# Varying an antibody Fv against an Rrf2 family regulator

Our target is an Rrf2 family transcriptional regulator from Bacteroidota: MFSKACKYAINAMTYIATLPKERDRVGLKEISKEINSPEAFTAKILQVLVKDHLLTSIKGPNGGFMMRGKSEEIFLGQIVEAIDGDVLFTGCALGLEHCNGHHPCAVHHKFKAIRDHLAGMLMTTSLKEVAFGINNGTNFLRS

Our starting binder is an antibody Fv: VH: QVQLVQSGAEVKKPGASVKVSCKAFGYNFTSGKMHWVRQAPGQGLEWVGWIKPRDGDTNYAQKFQGRVTMTRDTSISTAYMELSRLRSDDTAVYYCARGYGDADYLAIWGQGTMVTVSS VL: DIQMTQSPSSVSASVGDRVTIACRASESIKRLLNWYQQRPGKAPQLLIYAAILLHSGVPSRFSGSGSGTDFTLTINSLQPEDFATYYCQQYRSSRFTFGGGTKLEIK

This is the structural model for those sequences.
């Protein structure tokens, strides 16, 4: 379901959300190490998140990345849409370009029901909920 | 199960203040935000602001900045909205409302509190 | 602040009709739009969140569509209980704003 880039984006955002209040930013190298992703690929992902207004980039020797909002105001579905676009909300299981409620493919209605439940979960699960579970040791950041 | 119960109707004179309460039942009060939304008679919905009960952080609509104060008492799971320097056009039903958890959609609404401002 | 414009301001329709209500944002709000129904004398009730997702218990005759700046709420096969005022609301910014409302009257 999720692309490799999307999985890394979620992991990066979640890591930033787990940081203590005393830290307001984190550098590329630290993020890359924590999510186990090459720096060049991580930089590309973080740039997309900045362009989509989920992160702020701070230049300079003490620069880095910080969330552009609070973790309870950022939902997993926003990260998915920033990286993978609207496929979660409008995509077709068969990959047909024009499959929708007006021109349904063979499985459109069954797939839409499942997709909408997934989208609902992603749009109601905040980054704070994910980070809270990790900080309490009830969940893991990466498998 | 999840319920928001507001204080009763109020009649105030221009220049006074009003403080409306909203008591929460059936969920973790310190989770998420409590929003306040008002509706003048025959008019649409107008967002006033929100408070985060956990830390007291607030965010107000620009129109109400300087006249509204939102507070809470976590020991009794109650949020408050105080509006000062009342004018006749502040006559409205004031609702508290919230989502589930951190969600930013208003799934749960109080019954509303009518505030009438008249001489 | 992000301004939300609803149209029409009112509409008359018959039971069984298909009704479409529009909402336009002054800047992109992506999918961060909710729809509410308010029956006379009652508090509003959430219908749709994230532009297209039905809230629990909402009949399937309600549907939402759109992203970015242009959104619609559609009621297929209008029922007598759908006589109400409908509001859109954006939550893209931390300062929420509502549309002006659309009053649906049954002929």
């Amino acid at each position: 379901m999720f692309s490799k880039a999307c999985k890394y984006a979620i992991n990066a955002m979640t890591y930033i959300a787990t940081l203590p209040k005393e830290r307001d930013r984190v550098g590329l190298k630290e993020i890359s190490k924590e999510i186990n992703s090459p720096e060049a690929f991580t930089a590309k992902i973080l740039q997309v998140l900045v362009k989509d207004h989920l992160l702020t980039s701070i230049k300079g020797p003490n620069g880095g990345f910080m969330m552009r909002g609070k973790s309870e105001e950022i939902f997993l579905g926003q990260i998915v849409e920033a990286i993978d676009g609207d496929v979660l909300f409008t995509g077709c299981a068969l990959g047909l370009e024009h499959c929708n409620g007006h021109h349904p493919c063979a499985v459109h209605h069954k797939f839409k029901a499942i997709r909408d439940h997934l989208a609902g979960m992603l749009m109601t699960t905040s980054l704070k909920e994910v980070a809270f579970g990790i900080n309490n040791g009830t969940n893991f950041l990466r498998s | 199960q999840v319920q928001l119960v507001q204080s009763g109707a109020e009649v105030k004179k221009p220049g006074a203040s009003v403080k409306v309460s909203c008591k929460a039942f059936g969920y973790n009060f310190t989770s998420g935000k409590m929003h306040w939304v008002r509706q003048a008679p025959g008019q649409g919905l107008e967002w006033v602001g929100w408070i985060k009960p956990r830390d007291g952080d607030t965010n107000y609509a620009q129109k109400f900045q300087g006249r509204v104060t939102m507070t809470r008492d976590t020991s009794i799971s109650t949020a408050y909205m105080e509006l000062s320097r009342l004018r006749s056009d502040d006559t409205a039903v004031y609702y508290c409302a919230r989502g589930y958890g951190d969600a930013d959609y208003l799934a749960i609404w109080g019954q509303g509190t009518m505030v009438t401002v008249s001489s | 602040d992000i301004q939300m414009t609803q149209s029409p301001s009112s509409v008359s329709a018959s039971v069984g009709d298909r009704v479409t209500i529009a909402c336009r944002a002054s800047e992109s709000i992506k999918r961060l739009l909710n729809w509410y129904q308010q029956r006379p004398g009652k508090a509003p009730q959430l219908l749709i969140y994230a532009a297209i997702l039905l809230h629990s218990g909402v009949p399937s005759r309600f549907s939402g569509s759109g992203s970015g700046t242009d959104f619609t709420l559609t009621i297929n096969s209008l029922q007598p209980e759908d006589f109400a005022t409908y509001y859109c609301q954006q939550y893209r910014s931390s300062r929420f704003t509502f549309g002006g409302g659309t009053k649906l009257e049954i002929k």

The site we will look at is largely helical. It offers many acidic side chains, including D52, E72, E73, E81 and E129, alongside the lysines K70 and K128 and the hydrophobic F75, F89 and M123. Numbering runs sequentially along each chain and follows no antibody scheme.

Each round compares a variant with the best design so far, which we call the parent. All structures and outcomes are computed predictions, unconfirmed by experiment.

## 1. Heavy-chain D57->S/heavy-chain Y105->E/light-chain A50->G

We begin with mutations in CDR-H2, CDR-H3 and CDR-L2. The starting design has no reliable placement on the target, so we cannot say what the old residues touch.

The variant ranks worse, and we keep the start. Its placement is also uncertain, so contacts offer no explanation, and no single mutation can take the blame.

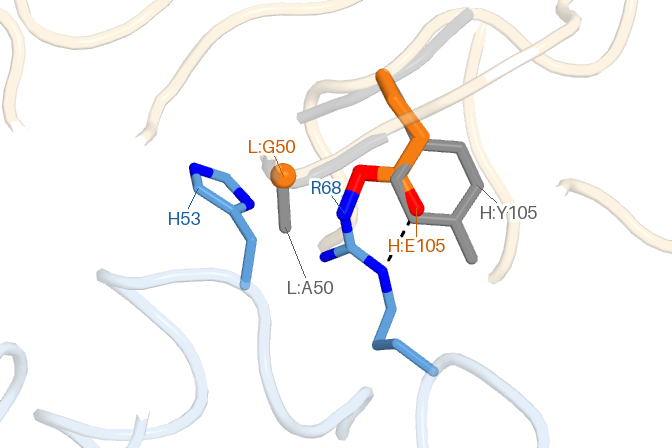
Heavy-chain Y105->E/light-chain A50->G near target H53 and R68, with the parent laid onto the variant's pose, old side chains gray, new ones orange and target residues blue. Throughout, dashed lines are the polar contacts of just the one model drawn; the description keeps to bonds found in a majority of the models.

## 2. Light-chain R31->K/I52->V/L53->I

Here are three conservative mutations in CDR-L1 and CDR-L2, again at residues whose contacts are unknown.

Together they are predicted to be harmful, and we drop them. Charge and hydrophobic character are preserved, so side-chain shape may matter, but we have no dependable pose to check.

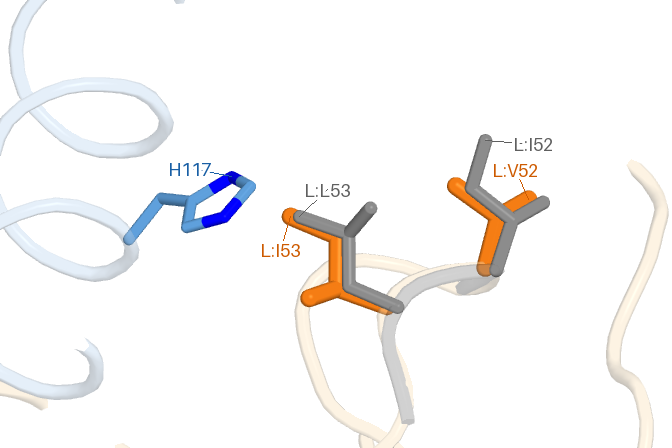
Light-chain I52->V/L53->I near target H117, with the parent laid onto the variant's pose.

## 3. Light-chain A50->L

Now a small CDR-L2 alanine, with no partner we can assign, grows into leucine.

This variant underperforms in silico, so the start remains the parent. Crowding is conceivable, but the modelled complex is too uncertain to show it.

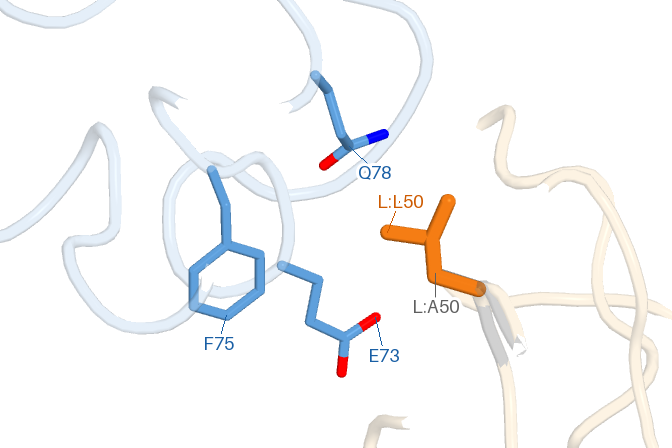
Light-chain A50->L near target E73, F75 and Q78, with the parent laid onto the variant's pose.

## 4. Heavy-chain Y105->N

We return to the CDR-H3 tyrosine, its contacts still undefined, and replace it with a smaller, neutral amide.

The variant ranks better and becomes the parent. We now have a pose we can read, yet heavy-chain N105 only grazes target T124. That hardly explains the gain; perhaps removing the bulky ring lets the loop settle against the target.

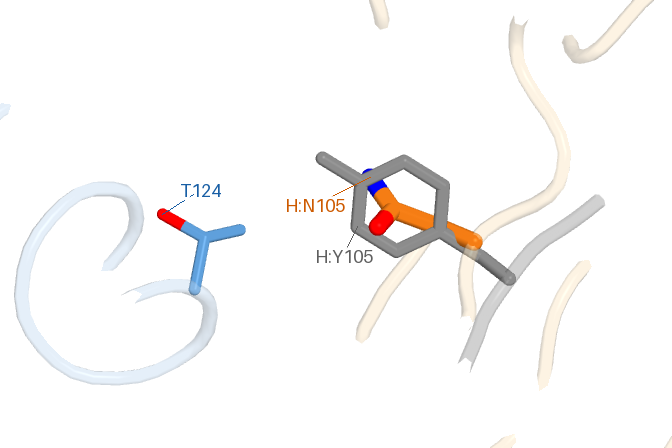
Heavy-chain Y105->N beside target T124.

## 5. Light-chain Y49->F

This framework tyrosine rests against target G120 and T124. Phenylalanine keeps the ring and removes the hydroxyl.

The mutation is predicted to be harmless, with no clear gain, so we retain tyrosine. Light-chain F49 meets the same residues, while light-chain R31 gains a salt bridge to target D86. The hydroxyl appears dispensable.

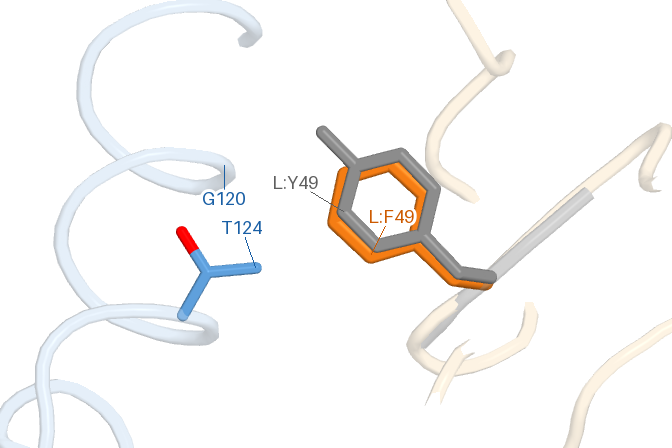
Light-chain Y49->F with target G120 and T124.

## 6. Heavy-chain K52->Y

In CDR-H2, this lysine lies against target E72 and forms salt bridges with E72 and E73, but also sits near the positive target K70.

With tyrosine, the design ranks about the same, and the parent stays. Heavy-chain Y52 leans on target K128. Elsewhere, heavy-chain K33 hydrogen-bonds to the backbone of target E72, and heavy-chain W50 packs against that glutamate. Heavy-chain R54 meets target F132 and loses its close approach to K128. These adjustments plausibly offset the lost salt bridges.

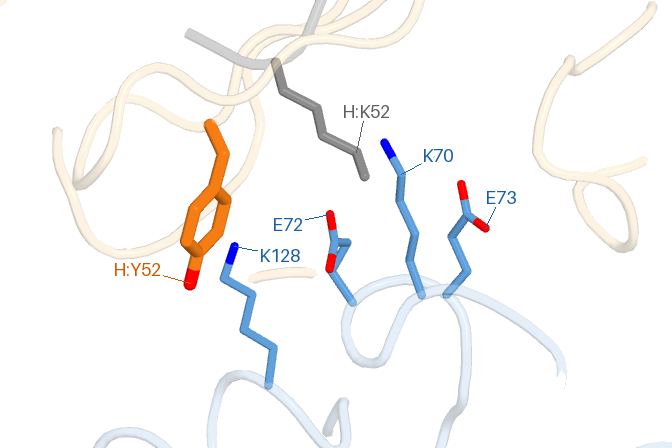
Heavy-chain K52->Y among target K70, E72, E73 and K128.

## 7. Light-chain R31->W

This CDR-L1 arginine lies across target E81 and F89 and forms a salt bridge with E81. Tryptophan offers a broad aromatic face without the charge.

The variant ranks far worse and is set aside. It can no longer be placed reliably. The lost salt bridge, the rigid bulk of the ring, or both could be responsible.

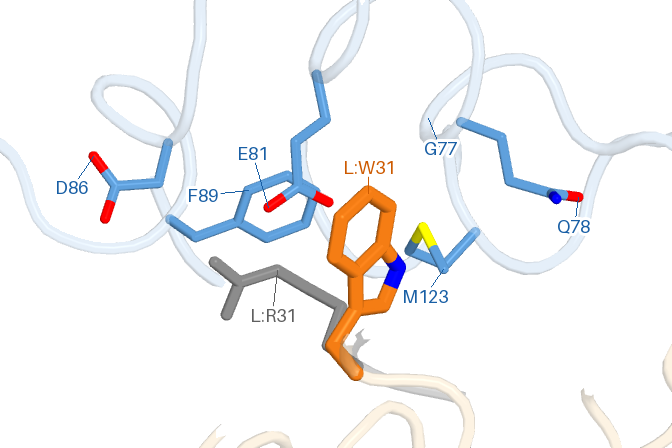
Light-chain R31->W laid onto the parent's pose, near target Q78, E81, D86, F89 and M123.

## 8. Light-chain R31->I

Take the same arginine, with its contacts to target E81 and F89, and substitute a compact hydrophobic residue.

Isoleucine is computed to be strongly unfavorable, so arginine stays. Again no trustworthy pose emerges. Since a smaller side chain also fares badly, excess bulk is unlikely to be the whole story, which points toward arginine's charge and reach.

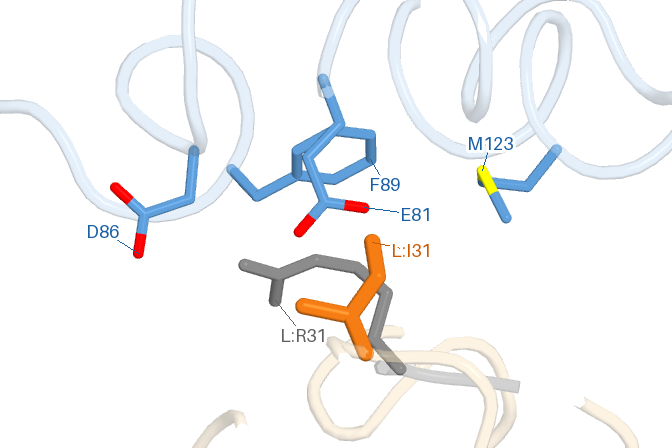
Light-chain R31->I with target E81, D86, F89 and M123.

## 9. Heavy-chain R54->E/light-chain K30->R/light-chain I52->T

Heavy-chain R54 sits near the like-charged target K128. Light-chain K30 engages target D52 through a salt bridge and a hydrogen bond to its backbone, and light-chain I52 rests on target F89.

The combination outperforms the parent in silico, and all three mutations carry forward. Heavy-chain E54 now forms a salt bridge with target K128, light-chain R30 preserves both links to target D52, and light-chain T52 only brushes target F89. Turning repulsion into attraction is an appealing explanation, but none of these mutations is tested alone.

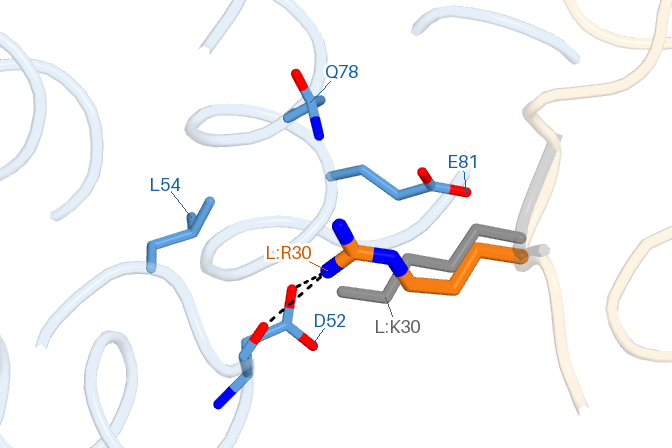
Light-chain K30->R with target D52, L54, Q78 and E81.

## 10. Heavy-chain K52->I/light-chain Y49->Q/light-chain L53->H

Heavy-chain K52 still pairs with target E72 and E73, close to K70. Light-chain Y49 covers target G120, and light-chain L53 lies against target D116 and A119.

This set is predicted to be very harmful, and we keep the parent. The variant has no credible pose. It removes a charge beside acidic residues and makes two packing residues more polar, and any of these changes could contribute.

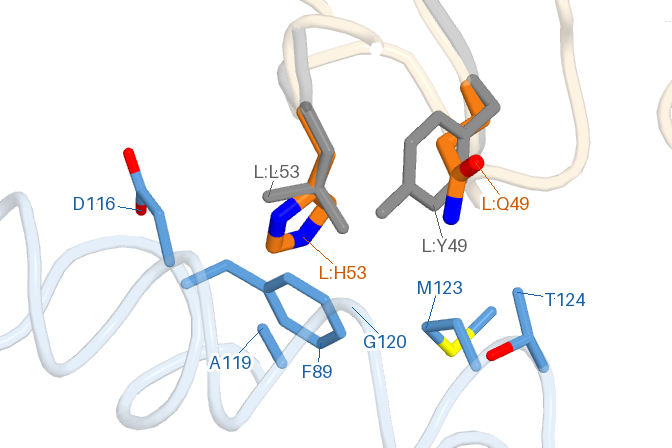
Light-chain Y49->Q/L53->H laid onto the parent's pose, near target D116, A119, G120 and T124.

## 11. Light-chain Y49->R

Now only the tyrosine over target G120 changes, this time to a flexible, charged side chain.

The variant underperforms by a wide margin in silico and is discarded. Its placement becomes uncertain. Glycine leaves an open patch on a helix where a flat ring can sit, and since phenylalanine is tolerated here, the ring is probably what counts.

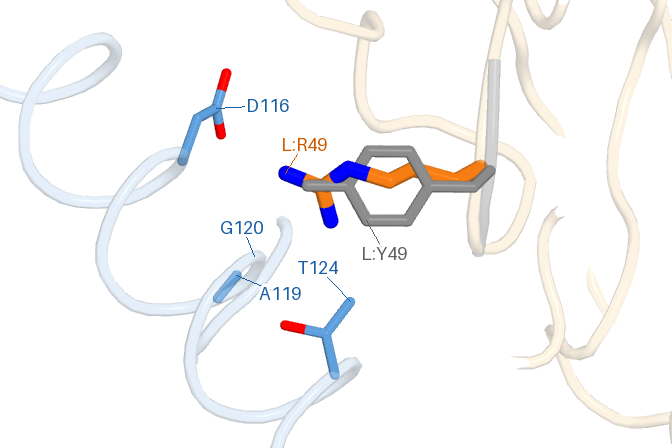
Light-chain Y49->R laid onto the parent's pose, near target D116, A119, G120 and T124.

## 12. Light-chain R31->H

In the current parent, this arginine still contacts target F89 and pairs with target E81. Histidine is shorter, can form hydrogen bonds and is mostly neutral.

The design ranks far worse, leaving the parent unchanged. Light-chain H31 hydrogen-bonds to target E81 and still touches F89, while light-chain R30 and A50 gain packing against target E81 and F89, respectively. Those contacts apparently cannot replace the salt bridge, which fits the tryptophan and isoleucine results.

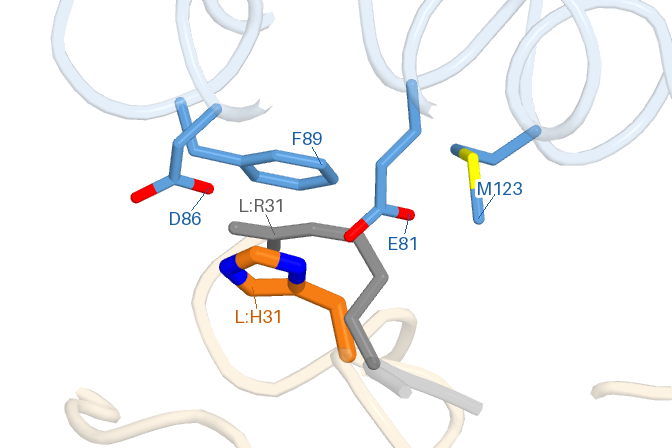
Light-chain R31->H with target E81, D86, F89 and M123.

## 13. Heavy-chain K33->R

This CDR-H1 lysine makes only glancing contact with target E73. Arginine carries the same charge a little farther.

The mutation is computed to be neutral and is not carried forward. Heavy-chain R33 packs against target E73 and forms a salt bridge with it. Meanwhile, heavy-chain K52 loses its own bridge to target E73 and its packing against E72, and trades target K70 for K128 as a like-charged neighbor. Gains and losses seem to cancel.

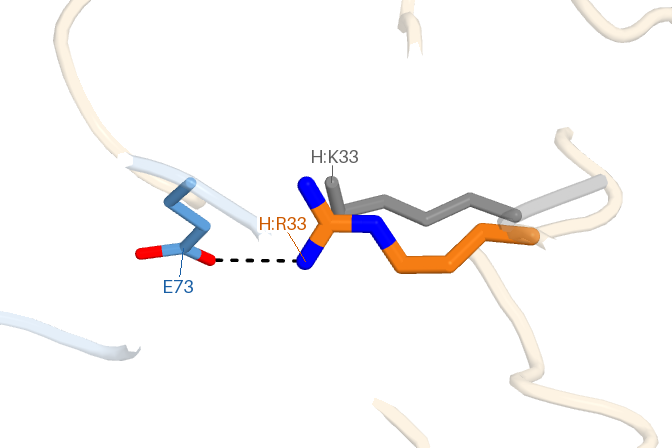
Heavy-chain K33->R beside target E73.

## 14. Heavy-chain D104->Q

This CDR-H3 aspartate has no consistent partner on the target. Glutamine is longer and uncharged.

The mutation is predicted to be helpful, and we keep it. Heavy-chain Q104 rests on target F75, light-chain L32 meets target Q78, and heavy-chain K33 forms a salt bridge with target E73. Heavy-chain K52 changes contacts just as in round 13. Because that exchange brings no net gain there, the likelier explanations here are the added packing and the removal of a negative charge facing an acidic surface.

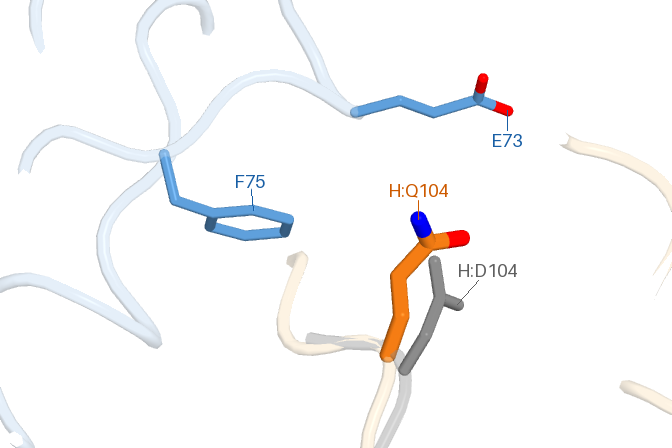
Heavy-chain D104->Q with target E73 and F75.

## What this target wants from a binder

The best design overall comes from round 14: VH: QVQLVQSGAEVKKPGASVKVSCKAFGYNFTSGKMHWVRQAPGQGLEWVGWIKPEDGDTNYAQKFQGRVTMTRDTSISTAYMELSRLRSDDTAVYYCARGYGDAQNLAIWGQGTMVTVSS VL: DIQMTQSPSSVSASVGDRVTIACRASESIRRLLNWYQQRPGKAPQLLIYAATLLHSGVPSRFSGSGSGTDFTLTINSLQPEDFATYYCQQYRSSRFTFGGGTKLEIK

It carries heavy-chain R54->E/D104->Q/Y105->N and light-chain K30->R/I52->T. It ranks far better than the start, and its interface is predicted with moderate confidence.

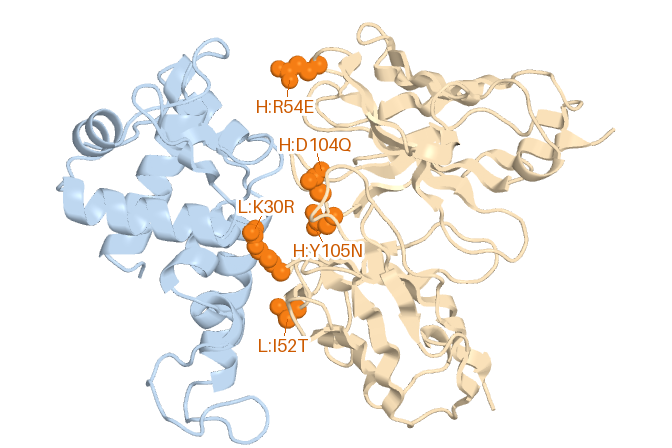
The whole final complex, with the target pale blue, the binder pale orange and side chains that differ from the start as orange spheres.

Most clearly, the predictions favor arginine at light-chain 31, pairing with target E81 and lying against F89 and M123. They also favor tyrosine or phenylalanine at light-chain 49, over target G120 and T124. Nearby, light-chain A50 meets target M123 and light-chain L53 meets target D116 and A119, though their requirements are less certain.

Around that core, the favored design largely complements the target's charges. Light-chain R30 pairs with target D52, and heavy-chain K33, K52, E54 and D57 pair with target E73, E72, K128 and K70, respectively. In CDR-H3, heavy-chain D102 hydrogen-bonds to target S126 and E129, and the predictions prefer neutral amides at heavy-chain 104 and 105.

They argue against uncharged replacements at light-chain 31 and against giving up the ring at light-chain 49. Nor do they reward a new salt bridge that merely takes over a neighbor's partner.